The target is the PqqD family peptide modification chaperone from an Actinomycetota bacterium, and the binder is a nanobody. Residues are numbered sequentially along each chain.

Target sequence: MRIRSSGVTWREVDGEIVALNLESSSYFATNATGARLWAPLVAGCERADLIELLVATYGIATSTAASDVDRFLGSLRSNGLLDD

Starting nanobody sequence: QVQLQESGGGLVQAGGSLRLSCAASGRTDSIVMMGWYRQAPGKERELVATIIGPDLEIYADSVRGRFTIARDNAKNTVYLQMNSLNPEDTAVYYCNAGRRGSYWGDGPQYWGQGTQVTVSS

In silico complex, binder last:
């Protein structure tokens, strides 16, 4: 899984991410927590990598991290930002 | 919660210039993107220019070198200087703004009512 390399533009602003889907005009803006998930996705990663990141960073239960990751990935897919 | 008001549209001859303005009001404190899209009859809405954060300016290829976007943060206003206009620039121009969101990527996006730009040959 990774953030699409074409048709998407994005920038980090004060540790947060703002992204545009240039094909659909969709707008995606996330906070610093979402920016932590965004960075591995730019390089390409798996769902499990994101779950491990949330558990390691915030000390939350794996089931809670999995639910949060799936919601985040769902938002990326609905905005046309994810290439998987 | 954010209202956008465009002005400056109109009729201009090819080779001419126009300057569009868009003022934001309401919950403007968390706006992180302002810009302009346009829609010509029978076409999809397309990006013209946008500013993300303090200084990232993005232009469509068709307007690069002819149009300039600028933002006055004190006035919560974005401007589009349009030079060397040609008939293909004829469209309704919409102001657009985006606010910060949570980690779900749920930052809201807002649109103005649109202002007509018509370029005659």
């Amino acid at each position: 899984m990774r953030i699409r390399s074409s048709g998407v533009t994005w920038r980090e602003v004060d540790g947060e991410i703002v992204a545009l889907n240039l094909e659909s005009s969709s707008y995606f803006a996330t906070n610093a927590t979402g920016a932590r998930l965004w960075a591995p996705l730019v390089a390409g990663c798996e769902r499990a990598d994101l779950i491990e990141l949330l558990v390691a960073t915030y000390g939350i239960a794996t089931s809670t991290a999995a639910s949060d990751v799936d919601r985040f990935l769902g938002s990326l897919r609905s905005n046309g930002l994810l290439d998987d | 919660q954010v209202q956008l008001q465009e002005s400056g549209g109109g009729l201009v001859q090819a080779g001419g210039s126009l300057r569009l303005s868009c003022a934001a009001s309401g919950r403007t404190d968390s706006i992180v993107m302002m810009g302009w899209y346009r829609q010509a009859p029978g076409k999809e809405r397309e990006l013209v220019a946008t500013i993300i954060g303090p200084d990232l300016e993005i232009y469509a290829d068709s307007v690069r070198g002819r149009f300039t976007i600028a933002r006055d943060n004190a006035k919560n206003t974005v401007y589009l200087q349009m030079n060397s206009l040609n008939p293909e620039d004829t469209a309704v121009y919409y102001c657009n703004a985006g606010r910060r969101g949570s980690y779900w990527g749920d930052g809201p996006q807002y649109w103005g009512q649109g202002t007509q730009v018509t370029v005659s040959s």

Every structure and every binding outcome below was computed by a model, not measured, so experiments might show something different.

## Asp106 to Pro

Carrying Asp106 to Pro, the binder was predicted to form a much weaker interaction with the target than the best design so far, which at this point was the starting design. It stayed unchanged. Asp106 lies in CDR3, the binder's longest contact loop, and had only brushed against the target's Ala29. With Pro106, the model could not settle on a reliable placement for the residue. Proline stiffens the backbone and has no backbone N–H to offer, so the mutation may have disturbed the loop's shape rather than removed a valuable contact.

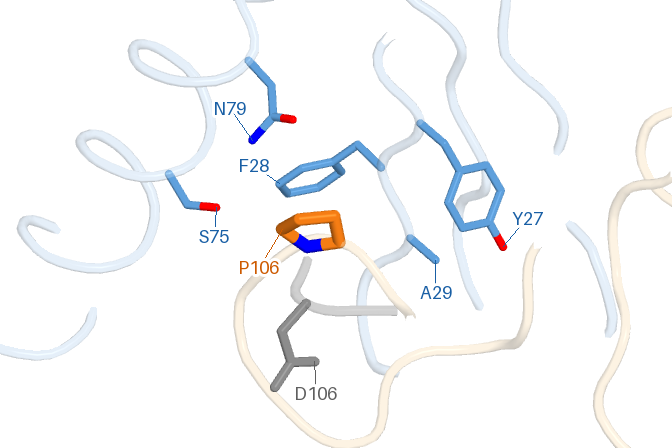
Asp106 to Pro in close-up, with the old side chain in gray, the new one in orange and the target's Tyr27, Phe28, Ala29, Ser75 and Asn79 in blue. Dashes in these pictures mark polar contacts in a single prediction; the text goes by what most predictions agree on, which may be fewer bonds.

## Gly107 to Tyr

As long as Gly107 to Tyr was included, the binder was expected to underperform the best design so far by a wide margin, so the mutation was not kept. Gly107, also in CDR3, had paired backbone to backbone with Ala29 on a target strand. Tyr107 instead laid its ring against the target's Tyr27 and Phe28, and the pairing was lost. Elsewhere, the binder's Met33 lost its packing on Leu20, and Ser102 lost its backbone hydrogen bonds to Thr30 and Asn31. The likely problem is bulk: new aromatic contact did not make up for the disrupted backbone pairing.

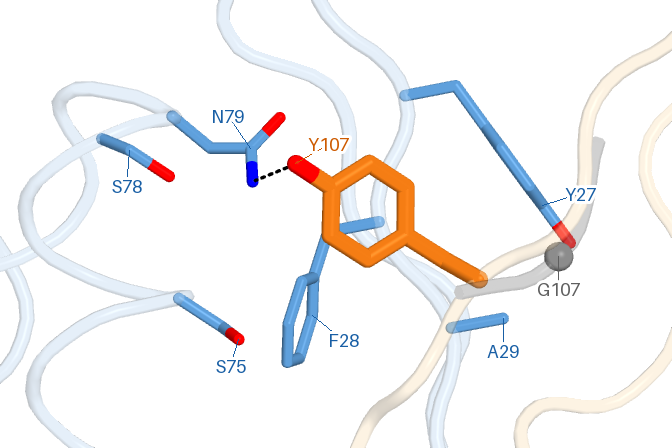
Gly107 to Tyr, shown with the target's Tyr27, Phe28, Ala29, Ser75, Ser78 and Asn79.

## Trp104 to Tyr

Engineered into the best design so far, the Trp104 to Tyr mutation was predicted to tighten binding to the target. The mutant became the new best, and Tyr104 was carried forward. This CDR3 residue faces a target helix. Trp104 had packed on Asp68 and Arg71, with its backbone hydrogen-bonded to Ser75. Tyr104 kept the Ser75 bond and the packing on Arg71, gave up Asp68, and added a side-chain hydrogen bond to Arg71. The binder's Gly101 also gained backbone pairing with Ala29. A smaller side chain may simply suit this polar surface better than tryptophan's bulk; this mutant alone cannot show whether the new hydrogen bond mattered.

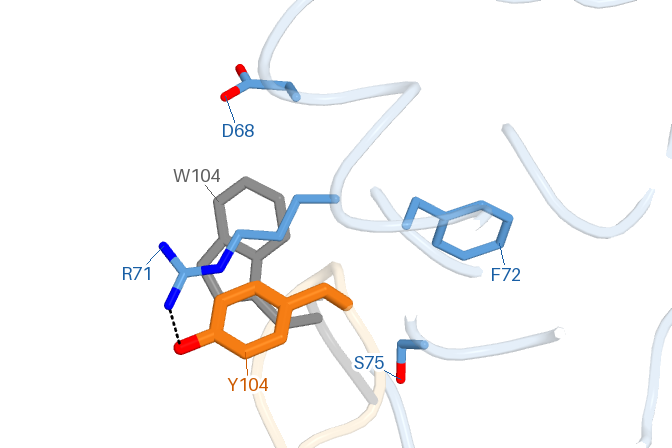
Trp104 to Tyr, shown with the target's Asp68, Arg71, Phe72 and Ser75.

## Tyr103 to Thr

Carrying Tyr103 to Thr, the binder was predicted to form an interaction with the target that about matched that of the best design so far. With no clear gain, Tyr103 was retained. In CDR3, Tyr103 had packed on the target's Thr33 and Asp68, hydrogen-bonded to Asp68 through its side chain, and bonded to Thr30 and Asn31 through its backbone. Thr103 kept the Thr33 packing and the backbone bond to Asn31, and added a side-chain bond to Asn31. The binder's Tyr104 swung from Arg71 to Asp68 and Phe72, while Asp55 lost its salt bridge with Arg11 and Gly101 its pairing with Ala29. Threonine is smaller but still polar, which may be why the exchange came out roughly even.

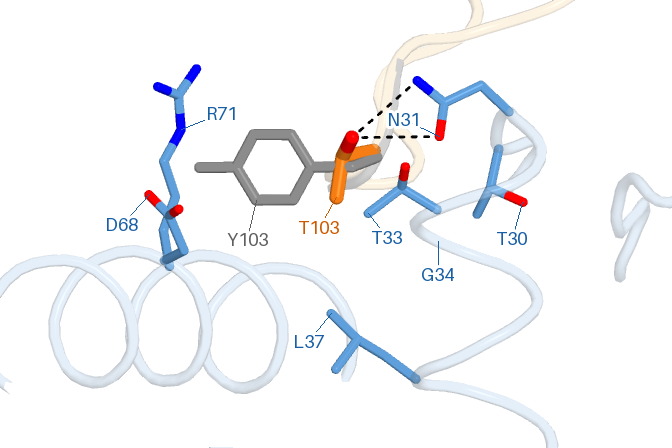
Tyr103 to Thr, shown with the target's Thr30, Asn31, Thr33, Gly34, Leu37, Asp68 and Arg71.

## Gly101 to Asn

As long as Gly101 to Asn was included, the binder was expected to underperform the best design so far, and the glycine stayed. Gly101 had paired through its backbone with the target's Ala29 and Asn31. Asn101 reached Ala29's backbone with its side chain instead and packed on that residue. The binder's Arg100 gained a salt bridge with Asp14, and Ser102 and Tyr103 formed new backbone bonds to Asn31. Against that, Ser102 lost its earlier pairing with Asn31, Gly98 its bond to Tyr27, and Ile52 its packing on Leu20. A side chain where there had been none probably upset the close backbone fit.

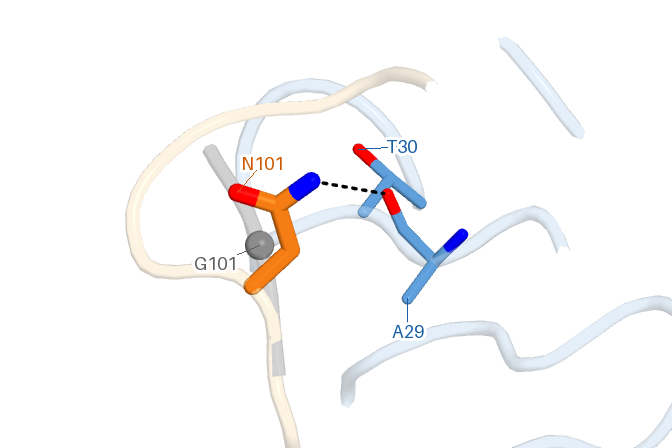
Gly101 to Asn, shown with the target's Ala29 and Thr30.

## Gly98 to Leu

Engineered into the best design so far, the Gly98 to Leu mutation was predicted to loosen binding to the target severely, so it was dropped. Gly98, near the start of CDR3, had made a backbone hydrogen bond to Tyr27. Leu98 replaced it with greasy packing on Tyr27 and Ala29. The binder's Asn96 gained a hydrogen bond to Tyr27, but the neighboring Arg99 lost its own, and Met33 and Ile52 both came away from Leu20. Leucine's size is the likeliest culprit, since its extra hydrophobic contact came with losses all around it.

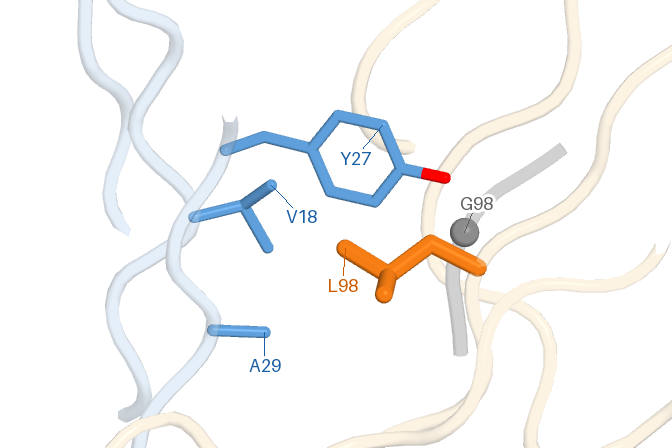
Gly98 to Leu, shown with the target's Val18, Tyr27 and Ala29.

## Tyr103 to Pro

Carrying Tyr103 to Pro, the binder was predicted to form a weaker interaction with the target than the best design so far, which kept its tyrosine. Pro103 packed on Asn31 and Thr33 and held the backbone bond to Thr30, but the backbone bond to Asn31 and both side-chain contacts with Asp68 were gone. Tyr104 again moved from Arg71 to Asp68, and Arg100 gained a salt bridge with Asp14. Gly101 and Gly107 each lost their pairing with Ala29. Unlike tyrosine or threonine, proline has no polar group on its side chain, which may explain why it fared worse than either.

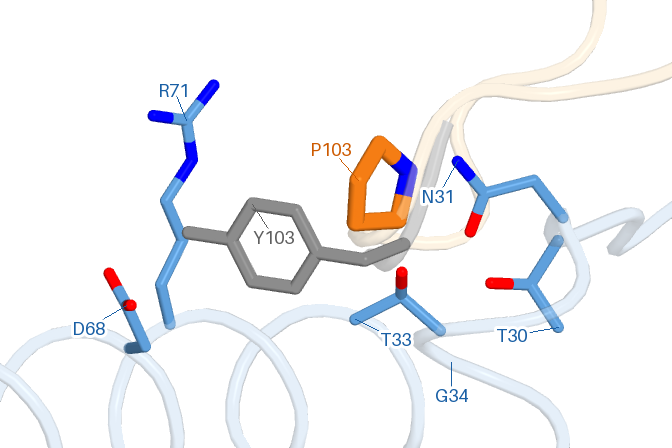
Tyr103 to Pro, shown with the target's Thr30, Asn31, Thr33, Gly34, Asp68 and Arg71.

## Tyr104 to Lys

As long as Tyr104 to Lys was included, the binder was expected to track the best design so far closely, and Tyr104 was left in place. Lys104 lost both the hydrogen bond to Arg71 and the packing on it, as might be expected when two positive charges face each other. It kept the backbone bond to Ser75, and the binder's Gly105 gained backbone pairing with Ala29. The near-tie suggests that the side-chain bond between Tyr104 and Arg71 was not essential.

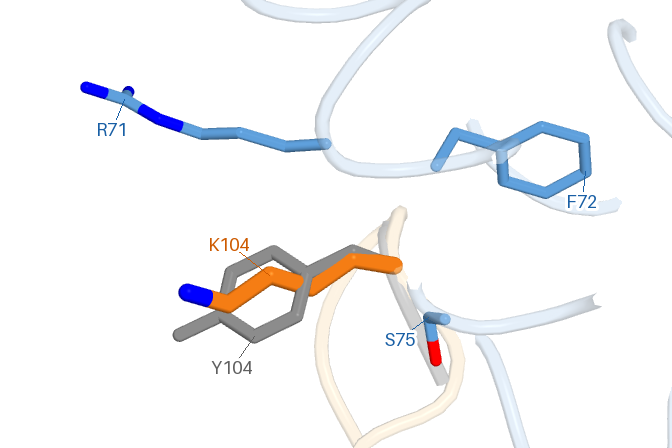
Tyr104 to Lys, shown with the target's Arg71, Phe72 and Ser75.

## Tyr104 to Leu

Engineered into the best design so far, the Tyr104 to Leu mutation was predicted to preserve binding to the target, at about the same level. It was not carried forward. Leu104 still packed on Arg71 and kept the backbone bond to Ser75, but it could not form the side-chain hydrogen bond. Gly107 also lost its pairing with Ala29. Polar, charged and greasy side chains had now all performed alike here, so this spot appears tolerant of chemistry as long as the side chain is smaller than tryptophan.

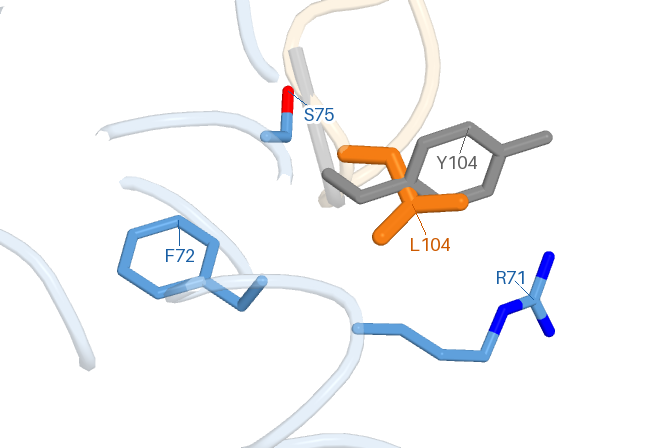
Tyr104 to Leu, shown with the target's Arg71, Phe72 and Ser75.

## Gly101 to Asp

Carrying Gly101 to Asp, the binder was predicted to form a far weaker interaction with the target than the best design so far, so Gly101 remained. The glycine's backbone pairing with Ala29 and Asn31 was replaced by a residue the model could not place with confidence. Aspartate is close to asparagine in size but carries a negative charge, so charge may have added to the cost of having any side chain here.

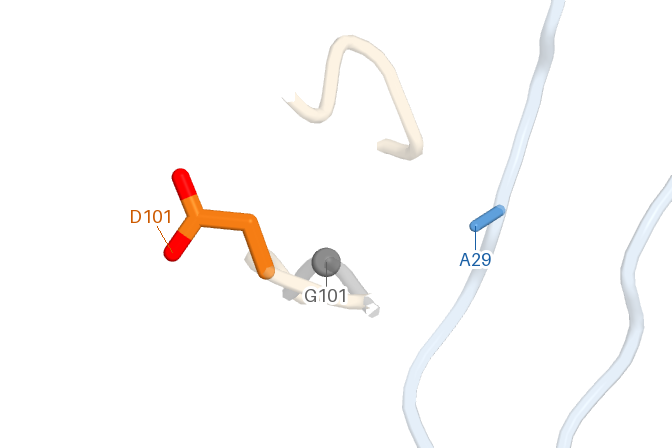
Gly101 to Asp, shown with the target's Ala29.

## Gly53 to Tyr

As long as Gly53 to Tyr was included, the binder was expected to track the best design so far closely, and the mutation was not adopted. Gly53 sits in CDR2 and had lain close to Val13 without real contact. Tyr53 made a backbone hydrogen bond to Arg11, as did its neighbor Ile52, while Tyr103 gained packing on Gly34 and Leu37. In return, Ile52 lost Leu20, Gly98 lost its bond to Tyr27, and Gly101 its pairing with Ala29. The new ring itself found no clear partner, and the gains and losses seem to have roughly cancelled.

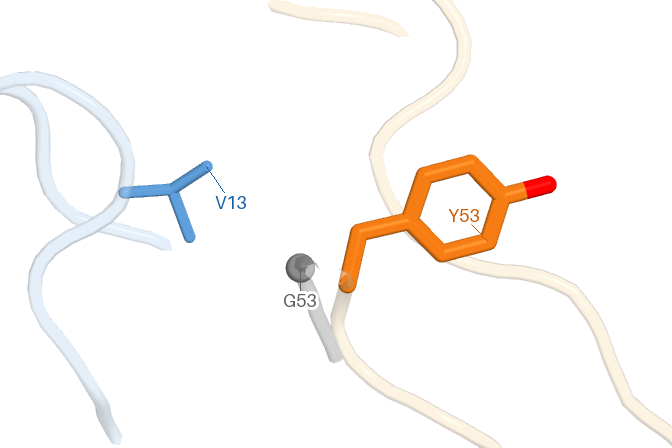
Gly53 to Tyr, shown with the target's Val13.

## Gly105 to Val

Engineered into the best design so far, the Gly105 to Val mutation was predicted to loosen binding to the target drastically, and Gly105 was kept. This CDR3 glycine had lain close to Tyr27, Phe28, Ala29, Thr30 and Ser75 without firm contact. Val105 had no reliable modeled position. With so many target residues nearby, there was probably little room for even a modest side chain.

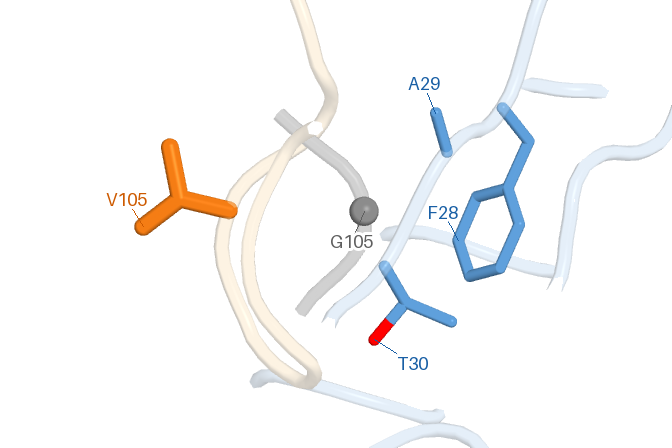
Gly105 to Val, laid onto the earlier design's pose, with the target's Phe28, Ala29 and Thr30.

## Pro54 to Tyr

Carrying Pro54 to Tyr, the binder was predicted to form a stronger interaction with the target than the best design so far. The mutant took over as the new best, now holding both Tyr54 and Tyr104. Yet neither Pro54 nor Tyr54, in CDR2, showed a lasting contact with the target. Elsewhere, Gly105 gained backbone pairing with Ala29, while Ile52 lost its packing on Leu20. These contacts do not clearly explain the improvement.

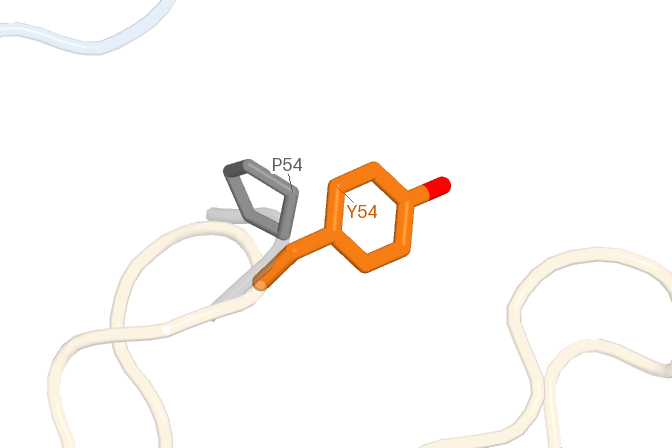
Pro54 to Tyr, with no target residue close enough to be drawn.

## Met33 to Val

As long as Met33 to Val was included, the binder was expected to underperform the best design so far, so Met33 stayed. Both side chains, in CDR1, packed on the target's Tyr27. With Val33, Ile52 regained Leu20, and Ser102 and Tyr103 gained backbone bonds to Thr30, but Tyr103 lost its bond to Asn31 and Gly101 its pairing with both Ala29 and Asn31. Valine is shorter than methionine and may have filled the space against Tyr27 less well.

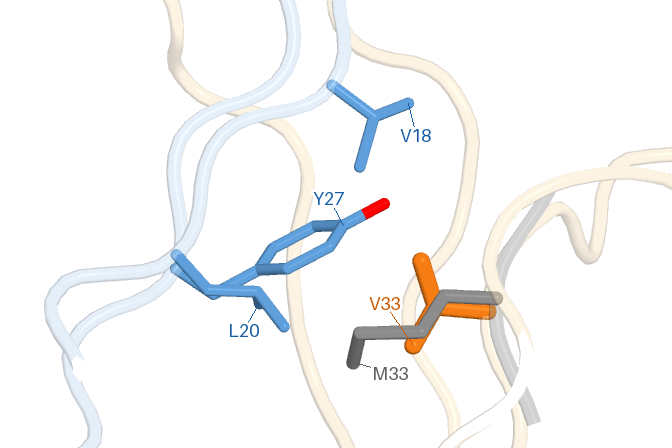
Met33 to Val, shown with the target's Val18, Leu20 and Tyr27.

## Val32 to Lys

Engineered into the best design so far, the Val32 to Lys mutation was predicted to tighten binding to the target. It was carried forward, joining Tyr54 and Tyr104 in the new best. Val32, in CDR1, had packed only on Val18. Lys32 kept that contact, added packing on Val13, and formed a salt bridge with Glu16. Tyr54 now packed on Asp14 as well. Lysine plausibly suits this patch because its long hydrocarbon chain can lie along the valines while its positive charge meets the glutamate.

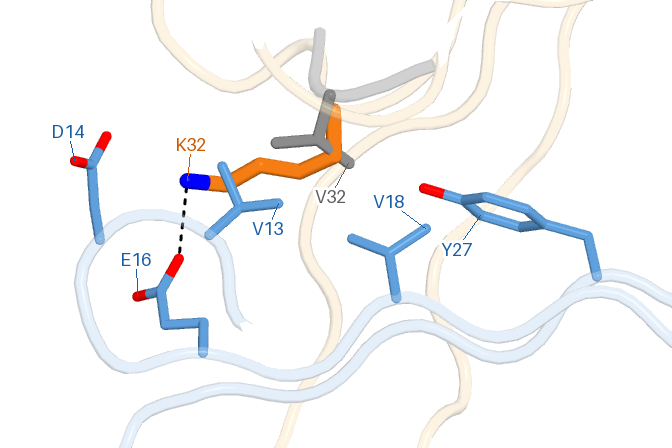
Val32 to Lys, shown with the target's Val13, Asp14, Glu16, Val18 and Tyr27.

## Tyr103 to Gly

Carrying Tyr103 to Gly, the binder was predicted to form a far weaker interaction with the target than the best design so far, and Tyr103 was retained. Gly103 kept the backbone bond to Asn31 but lost everything the tyrosine side chain had provided: packing on Thr33 and Asp68, and the hydrogen bond to Asp68. Tyr104 shifted from Arg71 to Asp68, and Gly107 lost its pairing with Ala29. The absence of any side chain to fill this space is the probable reason.

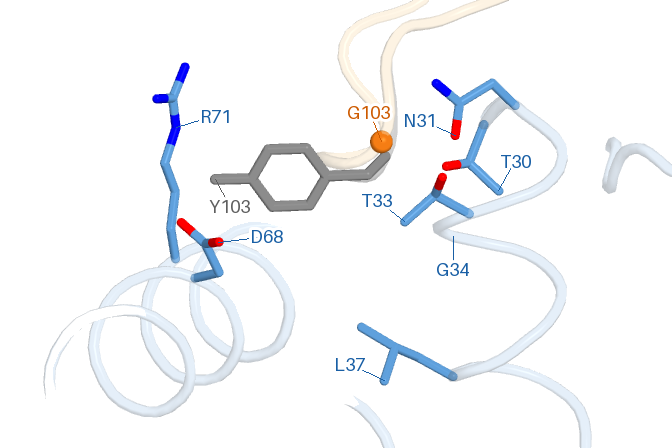
Tyr103 to Gly, shown with the target's Thr30, Asn31, Thr33, Gly34, Leu37, Asp68 and Arg71.

## Gly105 to Phe

As long as Gly105 to Phe was included, the binder was expected to underperform the best design so far by a large margin, and the mutation was rejected. Phe105 packed on Phe28, Arg71, Phe72 and Ser75, but Gly105's backbone pairing with Ala29 disappeared. Gly101 lost its pairing with Ala29 and Asn31, gaining only Thr30, and Ser102 lost Asn31. Lys32 gained a salt bridge with Asp14, and the side chain of Tyr37 a bond to Ser25's backbone. The bulky ring probably forced the loop out of its close backbone fit.

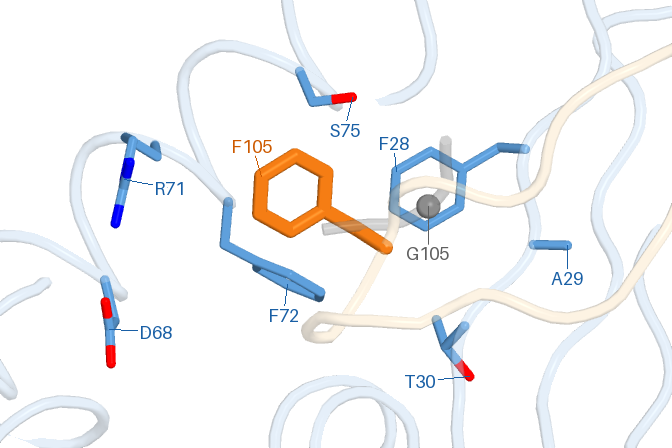
Gly105 to Phe, shown with the target's Phe28, Ala29, Thr30, Asp68, Arg71, Phe72 and Ser75.

## The best design and what this target wants

The overall best design carried Val32 to Lys, Pro54 to Tyr and Trp104 to Tyr, and was predicted to bind far better than the starting nanobody.

Final nanobody sequence: QVQLQESGGGLVQAGGSLRLSCAASGRTDSIKMMGWYRQAPGKERELVATIIGYDLEIYADSVRGRFTIARDNAKNTVYLQMNSLNPEDTAVYYCNAGRRGSYYGDGPQYWGQGTQVTVSS

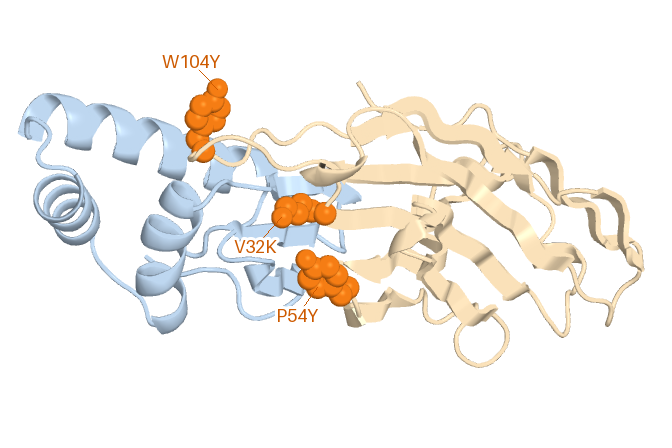
The whole final complex, with the target in pale blue, the binder in pale orange and the side chains that differ from the start as orange spheres.

The predictions favored a CDR3 that lies close against the target's Tyr27 to Asn31 stretch and pairs with it through its backbone. Glycine was preferred at 98, 101, 105 and 107: every side chain tried there was predicted to weaken binding, even when it added contacts. Proline at 106 is also best avoided, though nothing else was tested there.

Position 103 favored a side chain with a polar group, tyrosine or threonine, near Thr33 and Asp68; proline and glycine fell short. Position 104 accepted tyrosine, lysine or leucine beside Arg71, and tryptophan was the weaker choice.

In CDR1, position 33 favored methionine over valine against Tyr27, and position 32 favored lysine, which can meet both Glu16 and the nearby valines. In CDR2, position 53 was indifferent to tyrosine, whereas position 54 gained from it. The reason remains uncertain, although in the final model Tyr54 packed on and hydrogen-bonded to Asp14.

Other contacts, such as Asp55 with Arg11 and Ile58 with Thr9, were never tested by mutation, so their importance remains open.